The binder covers a patch of beta strands on its target, a DUF1292 domain-containing protein from Bacillota. The patch mixes hydrophobic and polar side chains, bordered by an acidic N-terminal loop and the end of a helix.

The target sequence is: MDDKFKVVDENNLEHDAEVITAFTYKNKDYLVYSVDSDEENSNILVSRLVKDGEGYDIIEDIEDNDERQEVQNAVKEILSSIE

The binder is a nanobody, which starts as: QVQLQESGGGLVQPGGSLRLSCAASGSIRSIIMMGWYRQTPGNQRELVATISFTGTTNYADSLKGRFTISRENAENTVYLQMNSLKPEDTAIYYCKYLVITSSRSVGAYWGQGTQVTVSS

Predicted starting complex, target first:
């Protein structure tokens, strides 16, 4: 799979990213990816994928603590099943 | 531009089966995830099933065992096999794709929906 893409965040800033996986949880889409990574920093990020007020797809930070914990648990489960 | 085409809906008796199909076309570089949702009047659209490009599936808890999502890699097509259908399954079923477009943007796209009616 060609997994590289450009993503636009809530502040309308573009980032270079690599998709790791995606999933839907409680009717919300989540993208698991790395952004602007180098060979020594392999940070896995997860964000909600939503439409902005103009209908464009953007990533949105998960600010609710309960949602973030549930989503992180789901990511951990998904990533361990891929290995 | 990405376009989705659903098919396979219709009228079926309780206990019957249907297979929904959704084919994607247009400027697609990669497909990240495909899914099926359904909606009844006056309610939110609810998840039925998803399948990621890694093969990971996710089902709404109440539907697991009766419905099966699958994909045809070579044809950018997702399927929903619906068995043991009940009147409660009557809804408009929508497919949804999450893709990387040819311009390397990520996007979510919906089909127009296909009606499934389960009635005696």

Numbering runs sequentially along each chain, not by an antibody scheme. All the structures and binding outcomes here come from computation, and none from measurement. Each candidate carries mutations in the binder and is compared with the template, the best design up to that point.

Problem. The first candidate changes serine 52 to asparagine in CDR2 and alanine 108 to asparagine in CDR3. Ser52 grazes target Thr21 and Ala22, while the Ala108 backbone hydrogen-bonds to target Lys51 and Asp57. How does it fare?

Solution. It comes out behind in the prediction, with no reliable bound structure. The larger side chains may crowd the interface, but neither can be singled out.

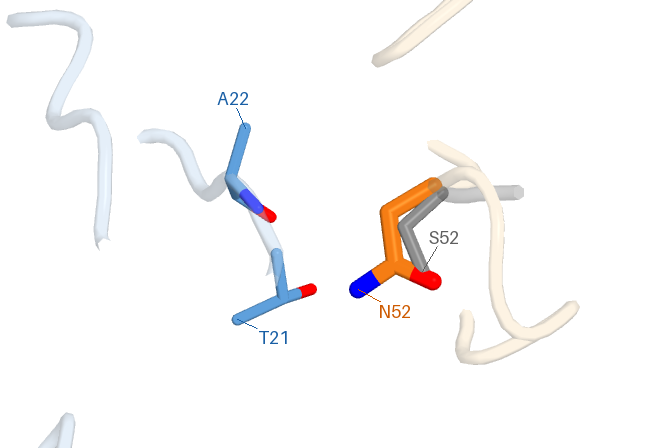
Serine 52 to asparagine is overlaid on the template's pose near Thr21 and Ala22, with the old side chain gray, the new one orange and target residues blue. Dashes in these pictures mark polar contacts in a single prediction; some don't hold up in repeat predictions, and the text doesn't count them.

Problem. In CDR3, Arg104 forms a salt bridge with target Asp2, hydrogen-bonds to the backbone of target Lys4 and pairs backbones with target Lys6. What follows from arginine 104 to asparagine?

Solution. The mutation is predicted to impair binding, and the binder's placement becomes uncertain. Asparagine may support this stretch of the loop poorly, though no contacts are available to confirm that.

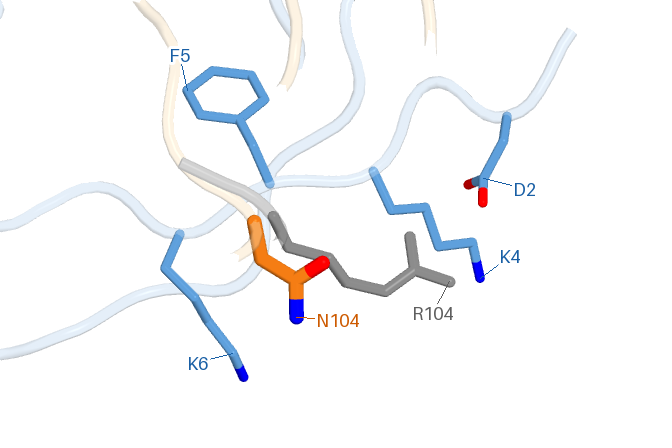
Arginine 104 to asparagine is shown with target Asp2, Lys4, Phe5 and Lys6.

Problem. Ser105, next along CDR3, has no consistent contact with the target. What does serine 105 to arginine do?

Solution. This candidate is predicted to bind better and becomes the template. Arg105 hydrogen-bonds to the backbone of target Lys6 and forms a salt bridge with target Glu14. Its reach and charge probably outweigh packing lost elsewhere, against target Thr21, Leu49 and Ile82.

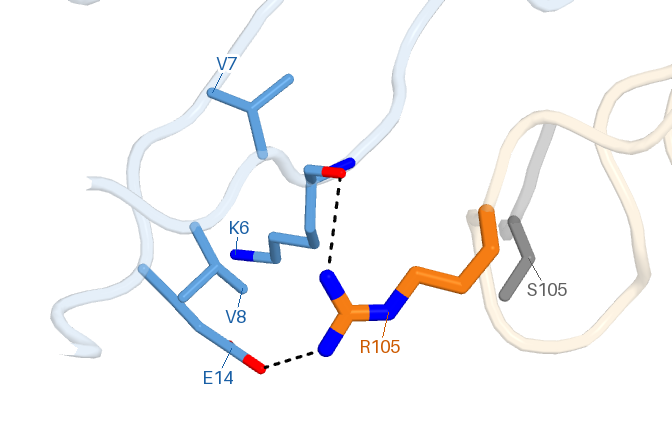
Serine 105 to arginine is shown with target Lys6, Val7, Val8 and Glu14.

Problem. Consider glycine 107 to threonine with tyrosine 109 to phenylalanine, both in CDR3. Gly107 brushes target Asp57, and Tyr109 makes no lasting contact. How does the pair compare?

Solution. It comes out far behind in the prediction and yields no trustworthy complex. The loop may need glycine's small size or backbone freedom, but the lost tyrosine hydroxyl could also matter.

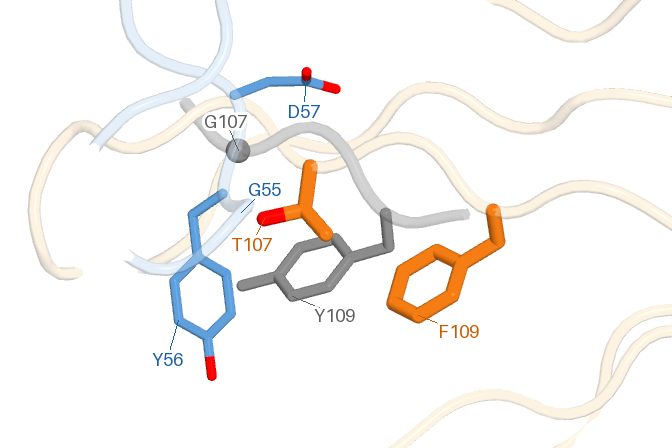
Glycine 107 to threonine and tyrosine 109 to phenylalanine are shown near target Gly55, Tyr56 and Asp57.

Problem. Phe53 in CDR2 lies against target Met1, Val19 and Ile20, and Val106 in CDR3 against target Phe5. What comes of phenylalanine 53 to asparagine with valine 106 to proline?

Solution. The pair is predicted to improve binding greatly, and both mutations enter the template. Asn53 hydrogen-bonds to target Thr21 and the backbone of target Ile20. Pro106 nestles against target Phe5, Leu31 and Leu49. Binder Ile32 also gains packing on target Thr21 and Ala22, and binder Thr54 regains target Ile82. An amide plausibly suits the exposed polar groups of the strand, while proline may fill a hydrophobic patch and stiffen the loop. Their separate shares are unknown.

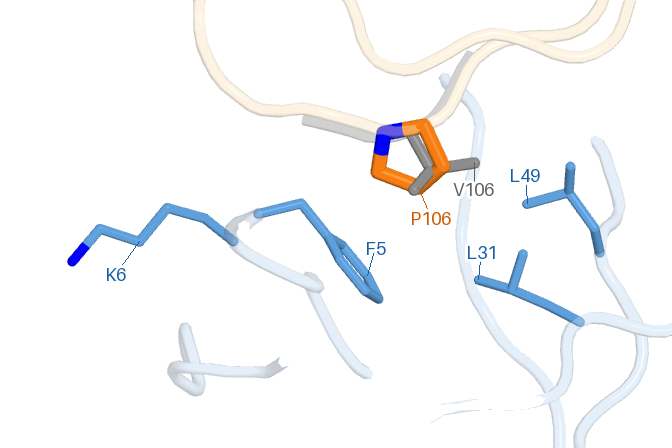
Valine 106 to proline is shown with target Phe5, Lys6, Leu31 and Leu49.

Problem. Ile32 in CDR1 rests on target Val19, Thr21 and Ala22, and Ile100 in CDR3 on target Phe5. What is the effect of isoleucine 32 to tryptophan with isoleucine 100 to lysine?

Solution. Predicted binding is worse. Trp32 keeps target Val19 and hydrogen-bonds to target Asp3, while Lys100 forms a salt bridge with target Asp2. Both leave some earlier partners, and binder Pro106 loses target Leu49. The polar gains apparently do not repay the lost packing.

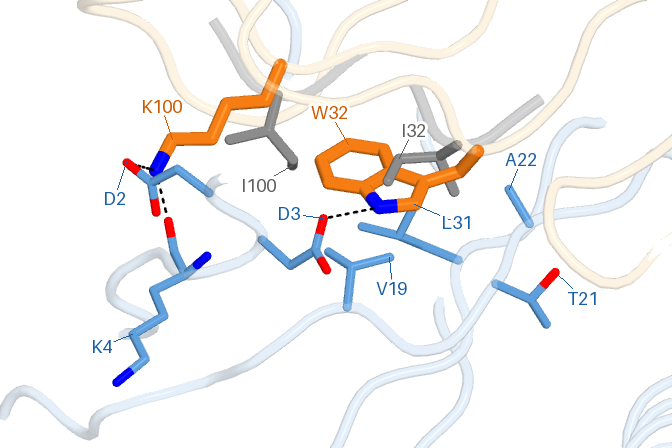
Isoleucine 32 to tryptophan and isoleucine 100 to lysine are shown with target Asp2, Asp3, Val19, Thr21 and Ala22.

Problem. Arg29 in CDR1 leans on target Asp2, and Leu98 in CDR3 on target Asp29 and Leu49. How does arginine 29 to serine with leucine 98 to isoleucine fare?

Solution. The candidate comes out ahead in the prediction and is the new template. Ser29 hydrogen-bonds to the backbone of target Asp2, whose salt bridge with binder Arg104 returns. Ile98 keeps leucine's partners and adds target Ala22. Earlier branching may fit the strands more closely, and serine may leave more room around the loop; either could account for the gain.

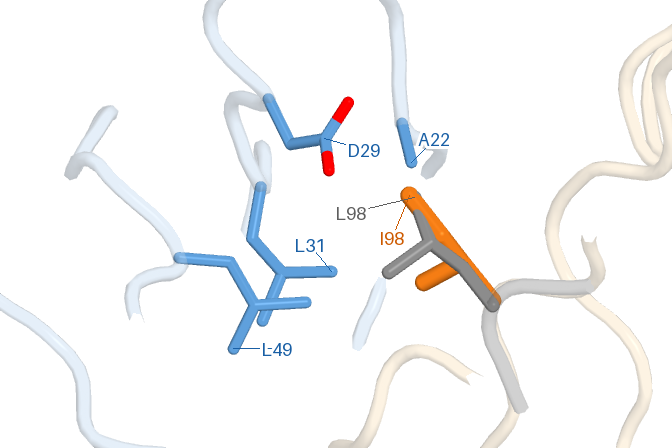
Leucine 98 to isoleucine is shown with target Ala22, Asp29, Leu31 and Leu49.

Problem. In this template, Ile32 still touches target Val19, Thr21 and Ala22, while Ile100 touches target Asp3, Phe5 and Val19. What do isoleucine 32 to tryptophan and isoleucine 100 to lysine do here?

Solution. They are predicted to impair binding severely. Trp32 hydrogen-bonds to target Asp3, and Lys100 trades its packing for a salt bridge with target Asp2 and hydrogen bonds to the target backbone. Binder Ser29 and Arg104 lose their bonds to that aspartate, and binder Pro106 again loses target Leu49. Lysine may be displacing useful contacts with its own.

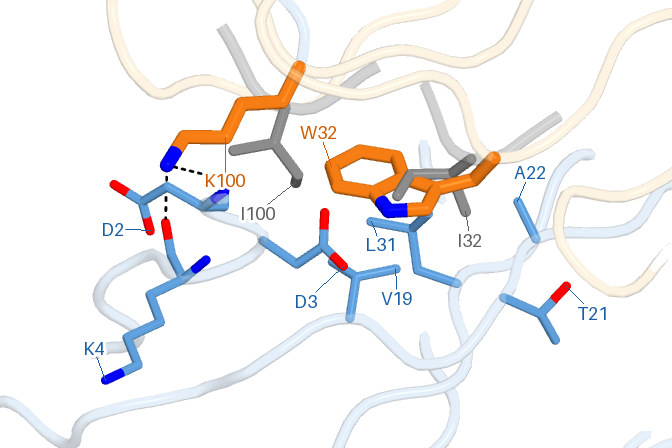
Isoleucine 32 to tryptophan and isoleucine 100 to lysine are shown with target Asp2, Asp3, Lys4, Val19 and Thr21.

Problem. At the target's helix, CDR2 residue Thr54 meets target Ile82, and Thr56 skims target Ser81. What results from threonine 54 to tyrosine with threonine 56 to isoleucine?

Solution. The prediction is about level, so the template stays. Tyr54 spreads over target Ile20, Thr21 and Ile82, while Ile56 only grazes the helix. This edge seems to accept bulk without rewarding it.

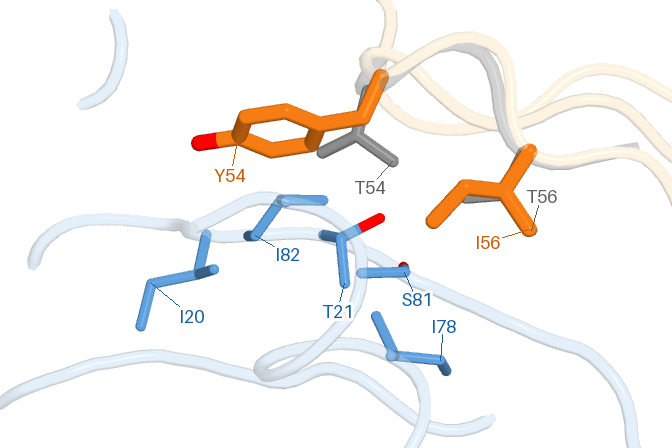
Threonine 54 to tyrosine and threonine 56 to isoleucine are shown with target Ile20, Thr21, Ile78, Ser81 and Ile82.

Problem. Binder Asn53 hydrogen-bonds to target Ile20 and Thr21, and binder Thr54 contacts target Ile82. How do asparagine 53 to leucine and threonine 54 to isoleucine compare?

Solution. This candidate is predicted to bind worse. Ile54 touches target Thr21 and Ile82, but Leu53 makes only glancing contacts. Leucine resembles asparagine in size yet has no polar side-chain groups, so the missing hydrogen bonds are the likelier cause, although neither mutation is tested alone.

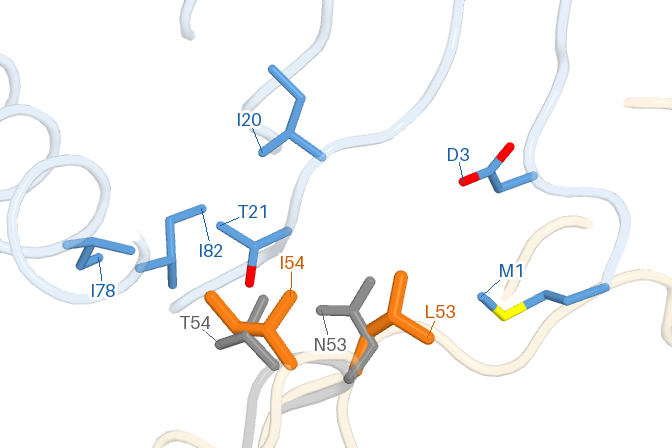
Asparagine 53 to leucine and threonine 54 to isoleucine are shown with target Ile20, Thr21 and Ile82.

Problem. Binder Ser29 bonds to the backbone of target Asp2, and binder Ile100 sits on target Asp3, Phe5 and Val19. What about serine 29 to asparagine with isoleucine 100 to arginine?

Solution. The prediction puts it far behind. Asn29 scarcely reaches target Asp2. Arg100 forms a salt bridge with target Asp3 but leaves target Phe5 and Val19, while binder Arg104 loses its salt bridge and binder Pro106 loses target Leu49. The resemblance to the lysine candidates suggests that a long, charged side chain fits position 100 poorly.

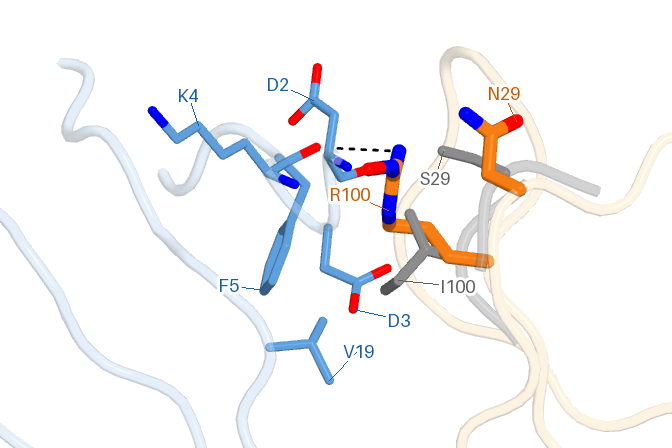
Isoleucine 100 to arginine and serine 29 to asparagine are shown with target Asp2, Asp3, Phe5 and Val19.

Problem. What does isoleucine 100 to lysine do alone, replacing the side chain that contacts target Asp3, Phe5 and Val19?

Solution. Predicted binding is much worse. Lys100 lies along target Asp3, Lys4 and Phe5 but gives up target Val19. Binder Ser29, Arg104 and Pro106 suffer the same losses as before. This mutation is enough for a large drop, probably because compact hydrophobic packing here seats the surrounding loops.

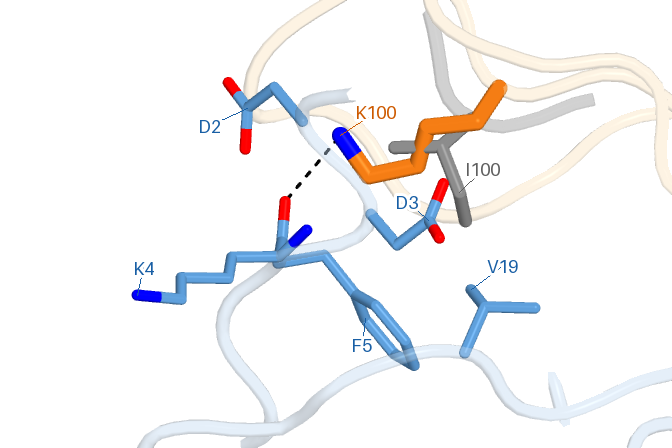
Isoleucine 100 to lysine is shown with target Asp2, Asp3, Lys4, Phe5 and Val19.

Problem. Binder Ile98 touches target Ala22, Asp29 and Leu49, and binder Pro106 touches target Phe5, Leu31 and Leu49. What follows from isoleucine 98 to glycine with proline 106 to glycine?

Solution. The candidate is predicted to bind far worse, with no dependable docked arrangement. Removing both side chains presumably uncovers the hydrophobic patch and loosens CDR3.

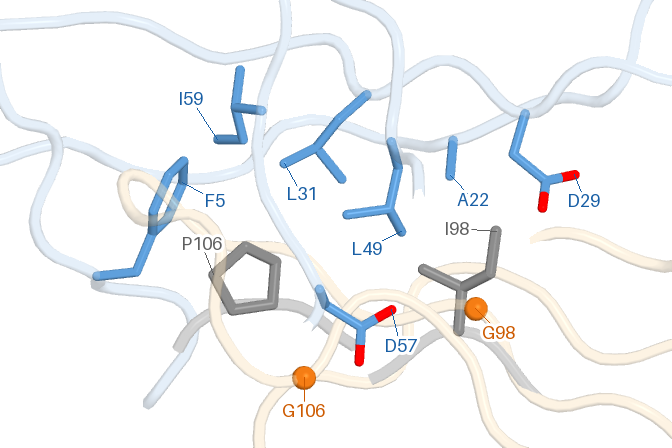
Proline 106 to glycine and isoleucine 98 to glycine are overlaid on the template's pose near target Phe5, Ala22, Leu31 and Leu49.

Problem. Met33 in CDR1 lies on target Ala22 and Phe23. How does methionine 33 to phenylalanine fare?

Solution. Predicted binding hardly changes, and methionine stays. Phe33 keeps both partners and adds target Thr24, suggesting that either hydrophobic side chain covers this spot adequately.

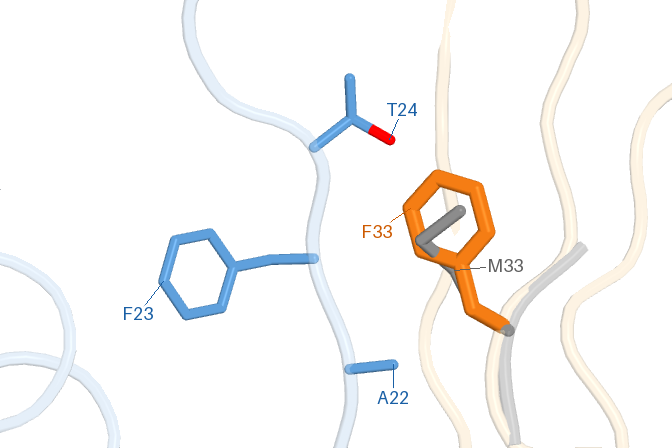
Methionine 33 to phenylalanine is shown with target Ala22, Phe23 and Thr24.

Problem. Binder Ile32 contacts target Val19, Thr21 and Ala22. What does isoleucine 32 to tryptophan do by itself?

Solution. It is predicted to impair binding. Trp32 keeps target Val19 but exchanges its other partners for target Met1, Asp3 and Ile20. Binder Asn53 loses its bond to the backbone of target Ile20. The ring is probably too large for isoleucine's niche.

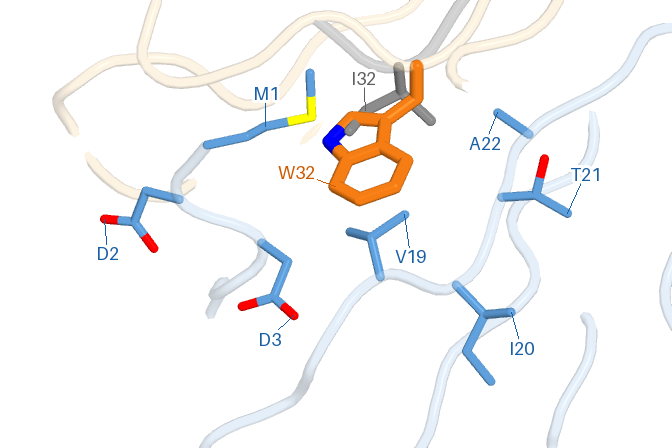
Isoleucine 32 to tryptophan is shown with target Met1, Asp3, Val19, Ile20, Thr21 and Ala22.

Problem. Binder Thr56 lightly touches target Ser81. What is the effect of threonine 56 to isoleucine alone?

Solution. The candidate comes out about even in the prediction and is not kept. Ile56 packs against target Ile78, but this peripheral contact seems to add little.

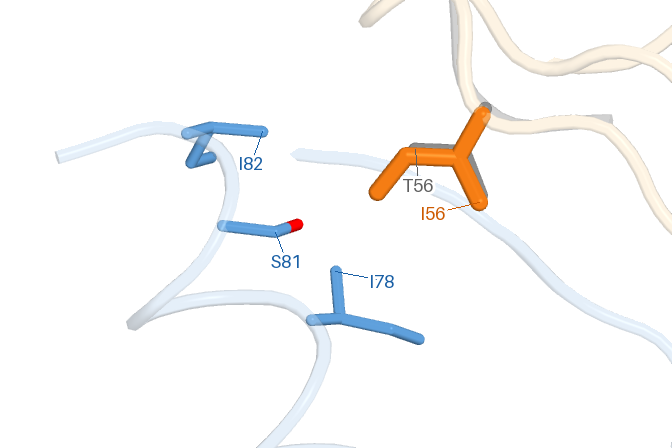
Threonine 56 to isoleucine is shown with target Ile78, Ser81 and Ile82.

Problem. Binder Arg104 forms a salt bridge with target Asp2 and pairs backbones with target Lys6. What does arginine 104 to glutamate do?

Solution. Predicted binding stays about the same, and arginine is retained. Glu104 loses the salt bridge but keeps the backbone pairing, so positive charge appears dispensable in this template. The contacts do not explain why asparagine does worse here in the starting design.

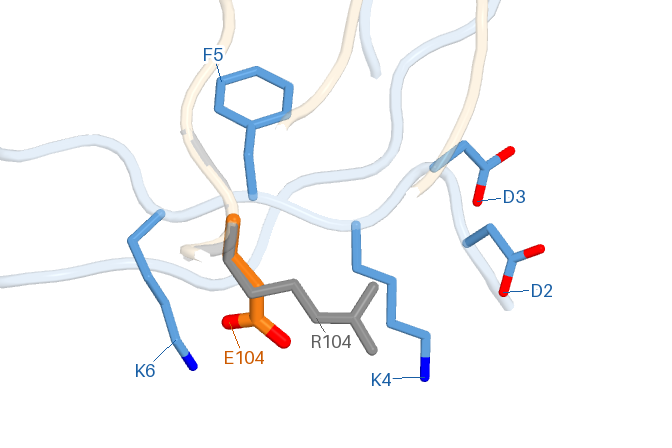
Arginine 104 to glutamate is shown with target Asp2, Asp3, Lys4, Phe5 and Lys6.

The best design overall combines arginine 29 to serine, phenylalanine 53 to asparagine, leucine 98 to isoleucine, serine 105 to arginine and valine 106 to proline. It is predicted to bind far better than the start, with a confidently modelled interface.

Its sequence is: QVQLQESGGGLVQPGGSLRLSCAASGSISSIIMMGWYRQTPGNQRELVATISNTGTTNYADSLKGRFTISRENAENTVYLQMNSLKPEDTAIYYCKYIVITSSRRPGAYWGQGTQVTVSS

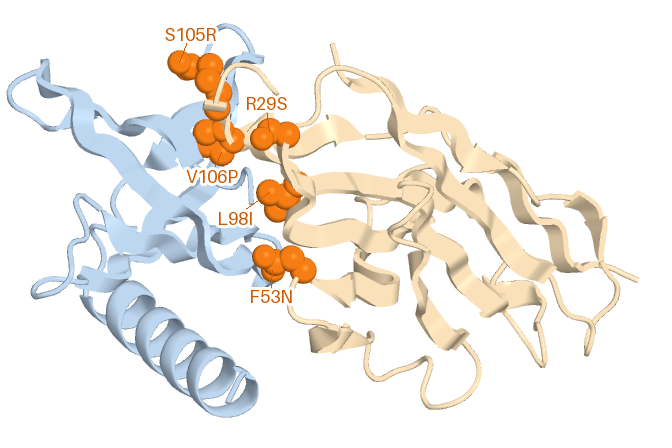
The final complex is shown with the target pale blue, the binder pale orange and the side chains that differ from the start as orange spheres.

Against this target, the predictions favor compact hydrophobic side chains on the strands. Binder Ile32 and Ile100 cover the area around target Val19, with Ile100 also reaching target Phe5. Binder Ile98 and Pro106 together cover target Ala22, Leu31 and Leu49, and either methionine or phenylalanine serves at binder position 33.

Around this core, they favor well-placed polar groups: binder Asn53 at target Ile20 and Thr21, binder Ser29 at target Asp2, and backbone bonds from binder positions 104 and 108. Arginine is favored over serine at 105, although its contacts are not steady in the final complex. Framework Tyr37 and CDR3 Lys96 bond to target Thr24 and Asp29 respectively, but their importance is untested.

The predictions disfavor tryptophan at binder position 32, lysine at 100 and asparagine at 104. On the evidence of paired mutations only, they also discourage arginine at 100, leucine at 53, glycines at 98 and 106, and larger residues at 52, 107 and 108. Extra bulk toward the helix brings no predicted gain, and neither does a salt bridge to the acidic loop that costs hydrophobic packing.